Researcher: The target is a carrier domain-containing protein from Actinomycetes: MVEQRVRAVIAAVFGIAPGELPERASPETVAGWSSLRQVRIMLALEQEFGVEIDPNLIPALTSDGAMTAFVADLVAENAA

The starting antibody Fv, numbered sequentially along each chain, is: VH: EVTLKESGPALVKPTQTLTLTCTFSGFSLSTDIVDVGWIRQPPGKALEWLANINDEDTKRYNPSLKNRLTISKDTSKNQVVLTMTNMDPVDTATYYCARLNRYPFDVWGQGTMVTVSS VL: DIQMTQSPSSLSASVGDRVTITCLASEDIYDVLAWYQQKPGKAPKLLIYAASSLQSGVPSRFSGSGSGTDYTLTISSLQPEDFATYYCQQSYDTPLTFGGGTKVEIK

Here is the predicted structure of the unmutated complex.
């Protein structure tokens, strides 16, 4: 599912297993969530799902939930 | 083309330290946001994960072997190094390095057979 | 630790047969599962990742399915080159663990 793949991308950027992420993964719950890692997460999401993410949206996508909802919409648009 | 190749001794005596080097090409730990990991396989047996390391030097180890393993990298040489202390005949296995592309090990080296024998 | 139990441990089938291999995780792994093919004397080769996603360059006769704790690799029409041992592997939690393998022999 999209959520598990998104969490997996986040985990990979931090070098941990997906099961090591807190239930809500965000800068408030995961140590070391820098602006560089935020950009790396977005690039990895583009690779994982084969989508392009508007760079201006990067600051707004600050949790696994927000990223999942956004990516699910993009994947649905590309399938249509 | 993505490749990885293991190098190190084929024979190690009990109690000695094994040092294995993985030399890779065709990808970058930072640009591709991937890990390099080590997996071993005793003859005729299942695969066992050992360790992995990423660009930012985040390391994960198999907890059952954690006290014996050290993983490190030399990014200038595209190398990842695994050190395993206090080798024993039960550690006889083929040792693989592989690229961990988020979860799957998507590209594997050919493997190197390490025999631990007096 | 998450244990991965594969079944059957071996099987024999004819060219053209549909082959099904199962992998049972001791707890939920949320589709963070890969399938590998390994031929004698060779390194494993990735077939399926994320439980059902086909790796680039892998023939479409290979497919993965399942969720939760129960996962399946299917070969829709077995070919002579599919003689190998198949492994599942979870990456959901540390330690990363592999199944015991399923040896597929062609009649």
């Amino acid at each position: 599912m999209v959520e598990q793949r998104v969490r997996a991308v986040i985990a990979a950027v931090f070098g941990i297993a997906p099961g090591e992420l807190p239930e809500r993964a965000s800068p408030e719950t995961v140590a070391g969530w820098s602006s560089l890692r935020q950009v790396r997460i977005m690039l990895a999401l583009e690779q994982e799902f084969g989508v392009e993410i508007d760079p201006n949206l990067i600051p707004a996508l600050t949790s696994d939930g927000a990223m999942t909802a956004f990516v699910a919409d993009l994947v649905a648009e590309n399938a249509a | 083309e993505v490749t990885l190749k293991e190098s190190g001794p084929a024979l190690v005596k009990p109690t000695q330290t094994l040092t294995l080097t993985c030399t890779f090409s065709g990808f970058s730990l930072s640009t591709d946001i991937v890990d390099v990991g080590w997996i071993r396989q005793p003859p005729g047996k299942a695969l066992e994960w050992l360790a992995n390391i990423n660009d930012e030097d985040t390391k994960r180890y198999n907890p059952s072997l954690k006290n014996r393993l050290t993983i490190s990298k030399d990014t200038s040489k595209n190398q990842v190094v695994l050190t395993m202390t206090n080798m024993d005949p039960v550690d006889t296995a083929t040792y693989y390095c592989a690229r961990l592309n988020r979860y799957p090990f998507d590209v594997w080296g050919q493997g190197t057979m390490v025999t631990v024998s007096s | 630790d998450i244990q991965m139990t594969q079944s059957p441990s071996s099987l024999s089938a004819s060219v053209g047969d549909r082959v099904t291999i199962t992998c049972l995780a001791s707890e939920d792994i949320y589709d963070v599962l890969a399938w590998y093919q390994q031929k004698p004397g060779k390194a494993p080769k990735l077939l399926i990742y994320a439980a059902s996603s086909l790796q680039s360059g892998v023939p479409s006769r290979f497919s993965g399915s399942g969720s939760g704790t129960d996962y399946t690799l299917t070969i829709s029409s077995l070919q002579p080159e599919d003689f190998a041992t198949y492994y599942c592997q979870q990456s959901y939690d540390t330690p990363l663990t592999f199944g015991g393998g399923t040896k597929v022999e062609i009649k």

Modeller: All structures and binding outcomes here are computed, not measured.

Researcher: What do heavy-chain S30D and light-chain Y92F do? Ser30 grazes target Arg40, while Tyr92 rests on target Pro18 and Gly19.

Modeller: Predicted binding is essentially unchanged, so the starting design remains the current lead. Phe92 keeps the packing and a backbone hydrogen bond to Gly19, suggesting the hydroxyl is dispensable. Asp30 finds no steady partner.

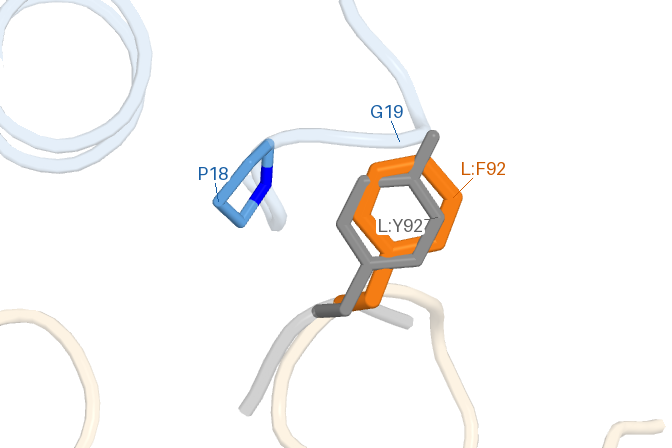
Light-chain Y92F beside Pro18 and Gly19, with the old side chain gray, the new one orange and target residues blue. Each close-up shows one of several predicted models, with close polar atoms joined by dashes; the text goes by what most predictions agree on, which may be fewer bonds.

Researcher: Heavy-chain Ile33 lies against target Val13 and Arg40. What about I33R?

Modeller: Predicted binding is greatly reduced. No reliable pose emerges, but a positive charge beside Arg40 is plausibly repelled.

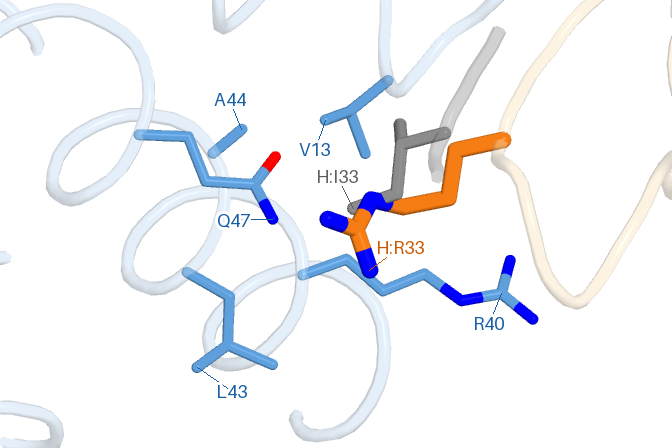
Heavy-chain I33R near target Val13, Arg40 and Ala44.

Researcher: And heavy-chain I33D with N54F? Asn54 skims target residues Ala12 to Gly15.

Modeller: That variant is a far poorer predicted binder. Its placement is uncertain, so contacts cannot tell us which mutation is responsible.

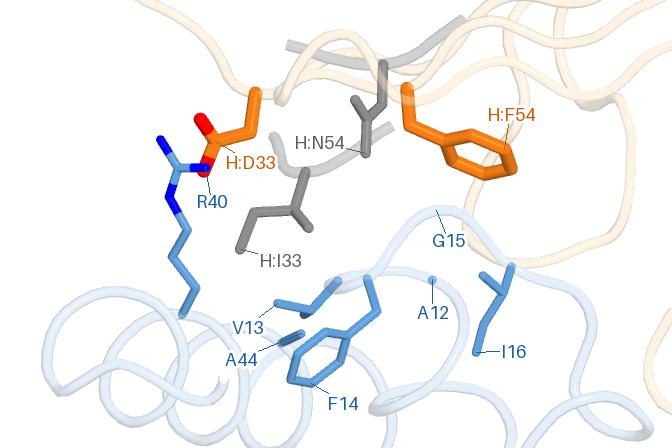
Heavy-chain I33D and N54F overlaid on the earlier pose, near target Val13, Gly15 and Arg40.

Researcher: Suppose heavy-chain I33V shortens the side chain on target Val13, and light-chain Y92E replaces the ring on target Pro18.

Modeller: The pair is predicted to be severely damaging. There is no dependable pose, though both mutations remove nonpolar surface, which may cost packing.

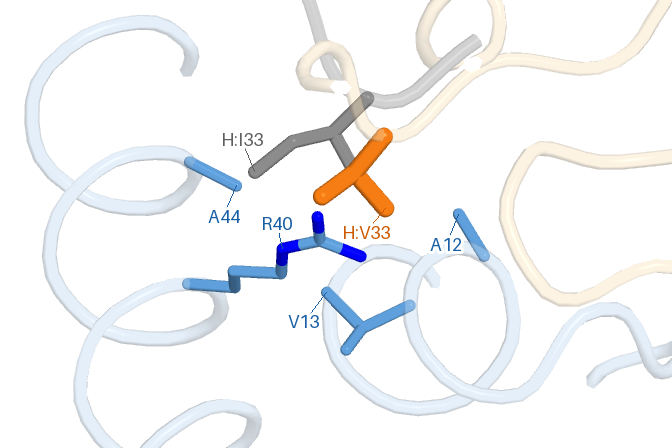
Heavy-chain I33V overlaid on the earlier pose, near target Val13 and Arg40.

Researcher: Heavy-chain Arg102 touches target Val9 and Ala12 and hydrogen-bonds to Gln47. How does R102W fare?

Modeller: It is expected to be a weaker binder. The geometry is unresolved, but the rigid ring may fit poorly against this helix.

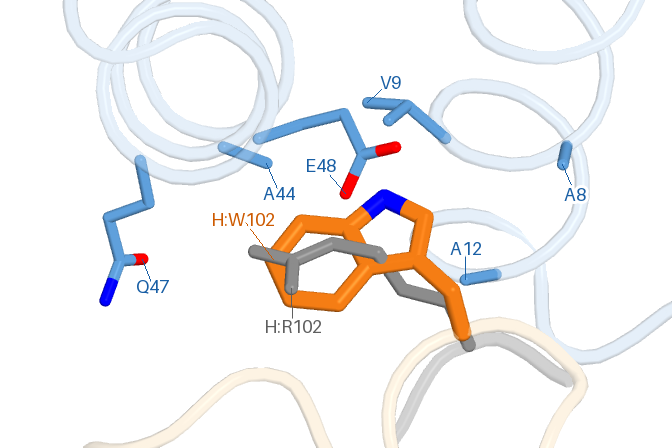
Heavy-chain R102W near target Val9, Ala12 and Gln47.

Researcher: And a small residue there, heavy-chain R102S?

Modeller: Predicted binding is reduced too, again without a trustworthy pose. Serine may be too short and polar to cover target Val9 and Ala12.

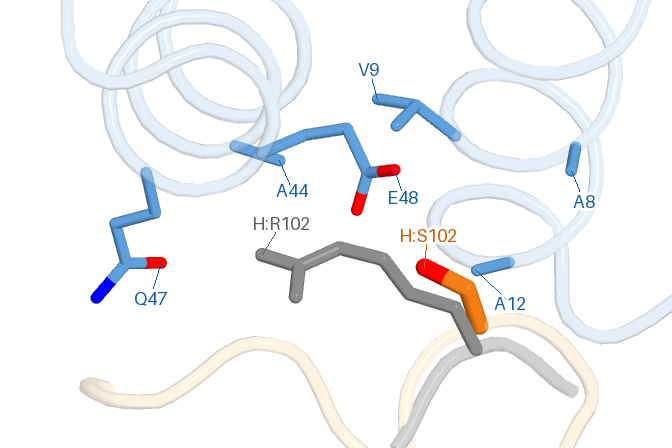
Heavy-chain R102S near target Val9, Ala12 and Gln47.

Researcher: Heavy-chain Thr58 sits against target Gly15. What happens with T58N?

Modeller: Predicted binding is improved, making this the current lead. Asn58 still meets Gly15. Elsewhere, heavy-chain Tyr103 gains a hydrogen bond to target Glu48, while heavy-chain Glu56 loses its salt bridge to target Arg40. An amide may suit the exposed loop backbone, but the contacts offer no clear explanation.

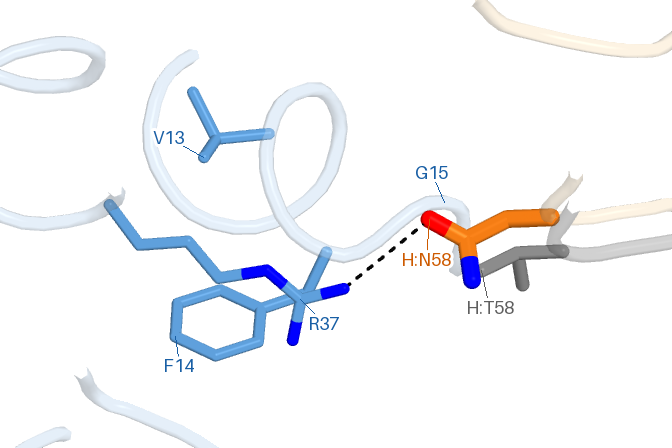
Heavy-chain T58N beside target Phe14 and Gly15.

Researcher: Nearby, heavy-chain Asn54 only brushes target Ala12, Val13 and Gly15. What does N54L give?

Modeller: It is inferior to the current lead by the score. Leu54 settles against target Phe14 and Gly15, but heavy-chain Asn58 leaves Gly15 and heavy-chain Glu56 loses its salt bridge to target Arg37. Leucine may disturb its neighbours.

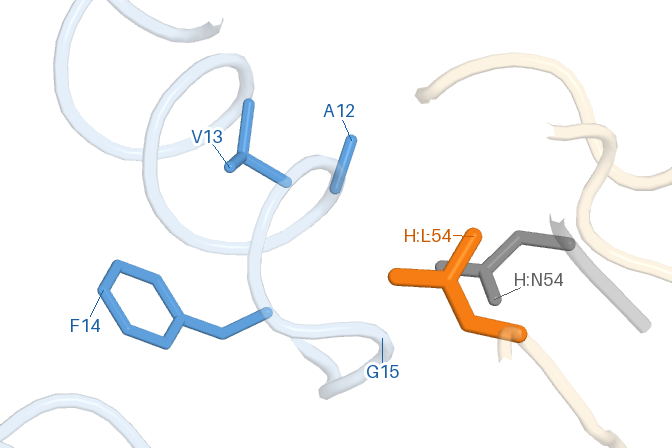
Heavy-chain N54L beside target Phe14 and Gly15.

Researcher: What about light-chain Y30D with D93K? Tyr30 touches target Gln4, and Asp93 lies near target Glu20.

Modeller: Together they are predicted to be advantageous, and both join the current lead. Asp30 makes a backbone-mediated hydrogen bond with Gln4, and Lys93 contacts target Gly19. Relieving repulsion from Glu20 is a plausible reason, though neither mutation is tested alone.

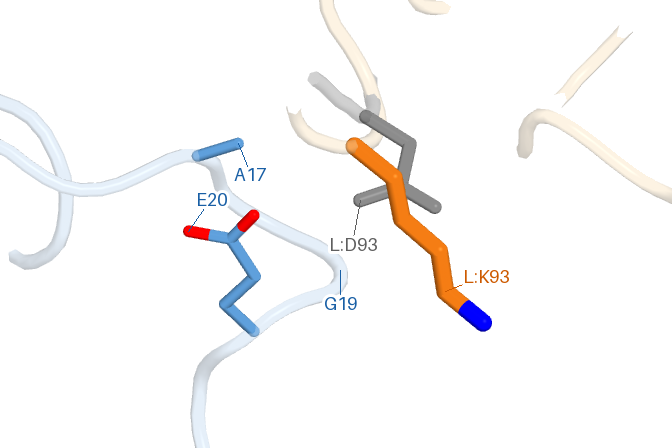
Light-chain D93K near target Gly19 and Glu20.

Researcher: Heavy-chain Ile33 now covers target Ala12, Val13 and Arg40. How is I33D by itself?

Modeller: It is a poorer predicted binder. Asp33 hardly reaches target Val13 and Ala44, suggesting that the hydrophobic packing matters.

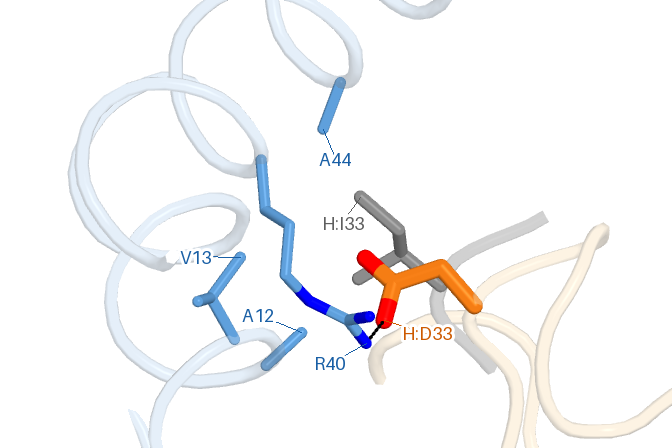
Heavy-chain I33D near target Val13, Arg40 and Ala44.

Researcher: What if heavy-chain N54L accompanies light-chain S91W? Asn54 skims the target around Gly15, and Ser91 grazes target Ala17 and Pro18.

Modeller: Predicted binding is reduced. Leu54 meets target Phe14 and Gly15, and Trp91 meets Ile16 and Ala17, but heavy-chain Ile33 comes off target Val13. The added bulk may shift the fit.

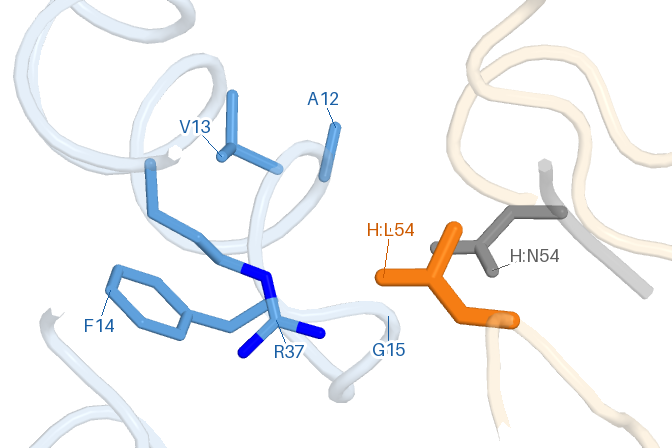
Heavy-chain N54L near target Phe14, Gly15 and Arg37.

Researcher: Heavy-chain Arg102 now touches target Val9 and pairs with Glu48, while heavy-chain Tyr103 rests on target Ala8. What do R102I and Y103D do?

Modeller: Predicted binding is greatly improved, and this variant becomes the current lead. Ile102 covers target Ala8, Val9 and Ala12, Asp103 forms a salt bridge with target Arg5, and light-chain Ala50 also meets Arg5. A branched hydrocarbon probably suits that nonpolar helix face while the acid complements the neighbouring charge, but the credit belongs to the pair.

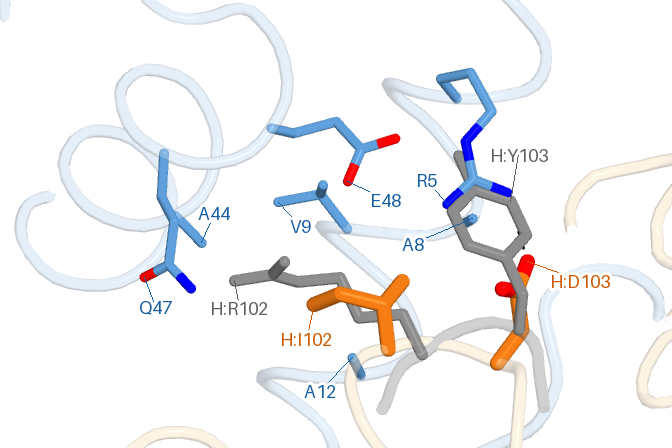
Heavy-chain R102I and Y103D near target Arg5, Ala8, Val9 and Ala12.

Researcher: How about heavy-chain D35Q with light-chain S91W? Asp35 has no stable target contact, and Ser91 still grazes target Ala17 and Pro18.

Modeller: The variant is expected to be a weaker binder. Neither new side chain gains a firm contact, while heavy-chain Ile102 loses target Ala12 and light-chain Tyr92 loses target Pro18, which may explain the decline.

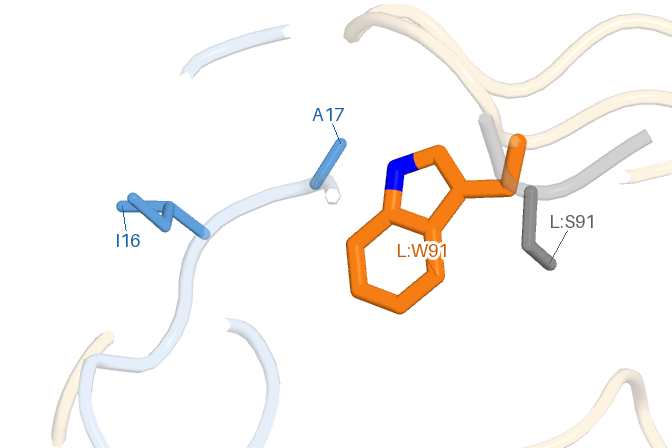
Light-chain S91W beside target Ile16 and Ala17.

Researcher: Heavy-chain Asp103 pairs with target Arg5. What follows from D103W?

Modeller: It is predicted to be damaging. Trp103 touches target Arg5, Ala8 and Glu48 and hydrogen-bonds to Glu48, but the salt bridge is gone. Charge pairing seems more valuable here than broader contact.

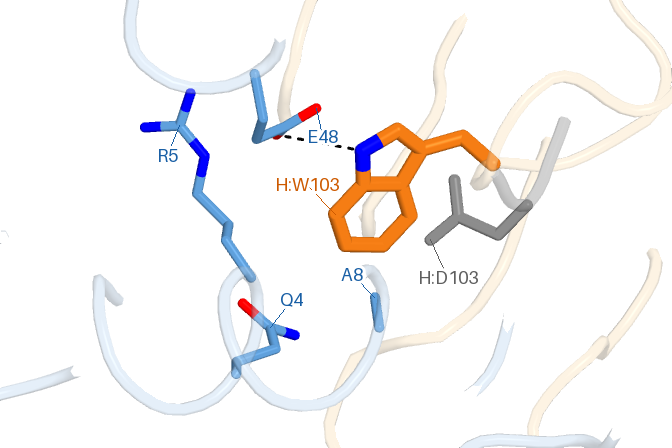
Heavy-chain D103W near target Arg5, Ala8 and Glu48.

Researcher: And heavy-chain D35Q alone, where the aspartate lacks a target partner?

Modeller: It is predicted to be tolerated, with no real gain, so the current lead stands. Gln35 just brushes target Gly15. This points to light-chain Trp91 as the likely liability in their earlier pairing.

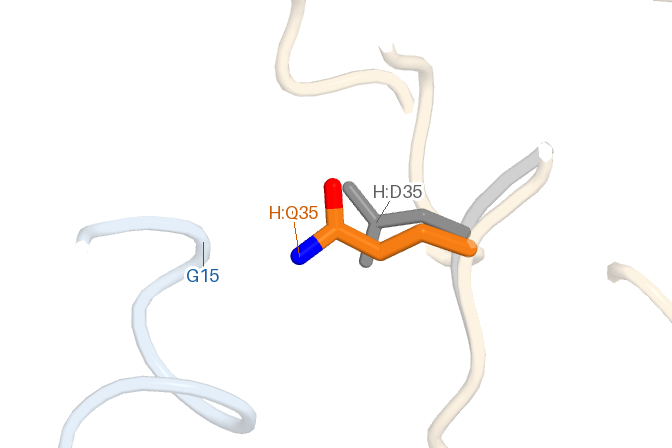
Heavy-chain D35Q near target Gly15.

Researcher: How do heavy-chain N54L and light-chain S91W fare on this lead? The existing residues still lightly touch the target around Gly15 and Ala17, respectively.

Modeller: The combination is inferior by the score. Trp91 rests on Ala17 and Leu54 makes only glancing contact, while heavy-chain Asp55 and Glu56 lose salt bridges to target Arg40 and Arg37, respectively. Extra bulk again seems to unsettle other contacts.

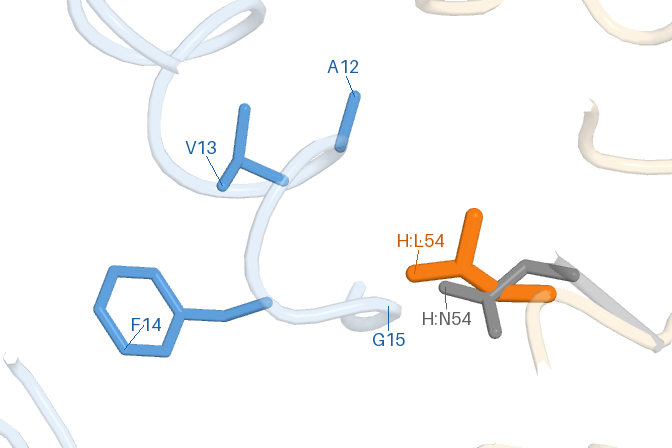
Heavy-chain N54L near target Ala12, Val13, Phe14 and Gly15.

Researcher: What about heavy-chain I33D with light-chain S91W? Ile33 lies on target Val13 and Arg40, and Ser91 skims target Ala17 and Pro18.

Modeller: It is expected to be a much weaker binder. Asp33 forms a salt bridge with Arg40 but gives up Val13, and Trp91 scarcely engages the target. Their costs may add together.

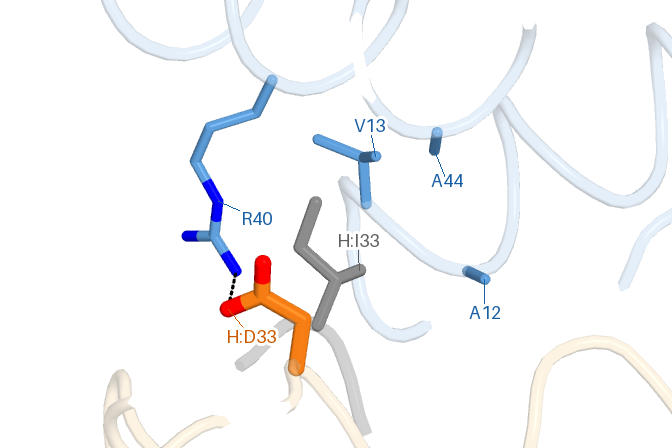
Heavy-chain I33D near target Val13 and Arg40.

Researcher: And that same heavy-chain I33D with heavy-chain S30D, where the serine has no steady contact?

Modeller: Predicted binding is reduced. Asp30 grazes target Arg40 and Asp33 pairs with it, but that attraction apparently cannot replace isoleucine's packing.

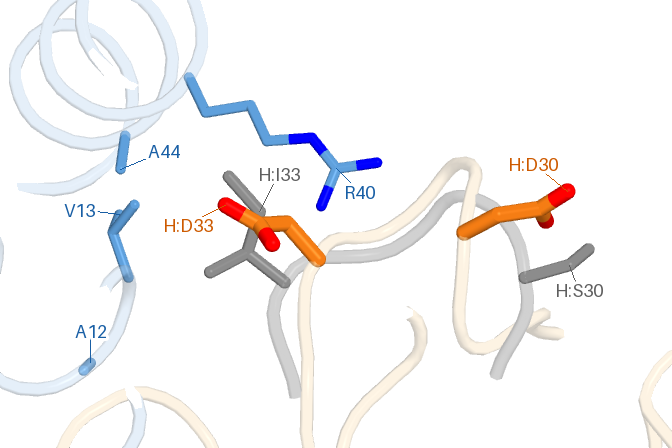
Heavy-chain I33D and S30D near target Val13 and Arg40.

Researcher: Which design is best overall?

Modeller: The one with heavy-chain T58N, R102I and Y103D plus light-chain Y30D and D93K. It is a far better predicted binder than the start, with a confidently modelled interface: VH: EVTLKESGPALVKPTQTLTLTCTFSGFSLSTDIVDVGWIRQPPGKALEWLANINDEDNKRYNPSLKNRLTISKDTSKNQVVLTMTNMDPVDTATYYCARLNIDPFDVWGQGTMVTVSS VL: DIQMTQSPSSLSASVGDRVTITCLASEDIDDVLAWYQQKPGKAPKLLIYAASSLQSGVPSRFSGSGSGTDYTLTISSLQPEDFATYYCQQSYKTPLTFGGGTKVEIK

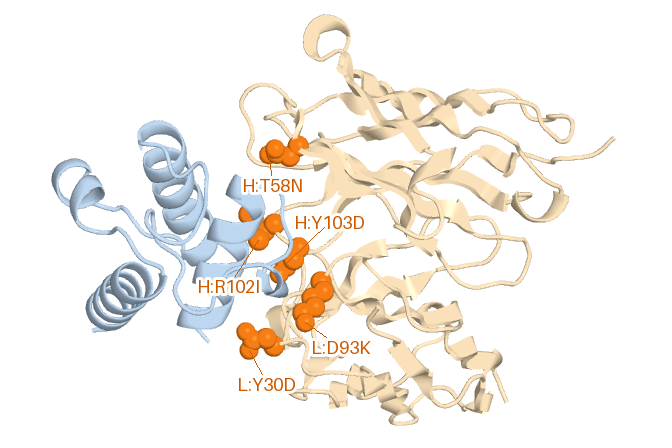
The final complex, with the target pale blue, the binder pale orange and mutated side chains as orange spheres.

Researcher: What does this target want from a binder?

Modeller: The predictions favor aliphatic packing flanked by acids. On the heavy chain, that means Ile33 against target Val13 and Arg40, and Ile102 against target Ala8, Val9 and Ala12. Heavy-chain Asp103 pairs with target Arg5, heavy-chain Asp55 and Glu56 engage the target's Arg37 and Arg40 patch, and heavy-chain Asn58 lies on target Gly15.

On the light chain, they favor an aromatic ring at 92 over target Pro18 and Gly19 and, as a pair, Asp30 by target Gln4 with Lys93 replacing the acid near target Glu20.

They disfavor a charge at heavy-chain 33, tryptophan or serine at heavy-chain 102, tryptophan at heavy-chain 103, and larger hydrophobic residues at heavy-chain 54 and probably light-chain 91, where added contacts tend to come at the expense of existing ones.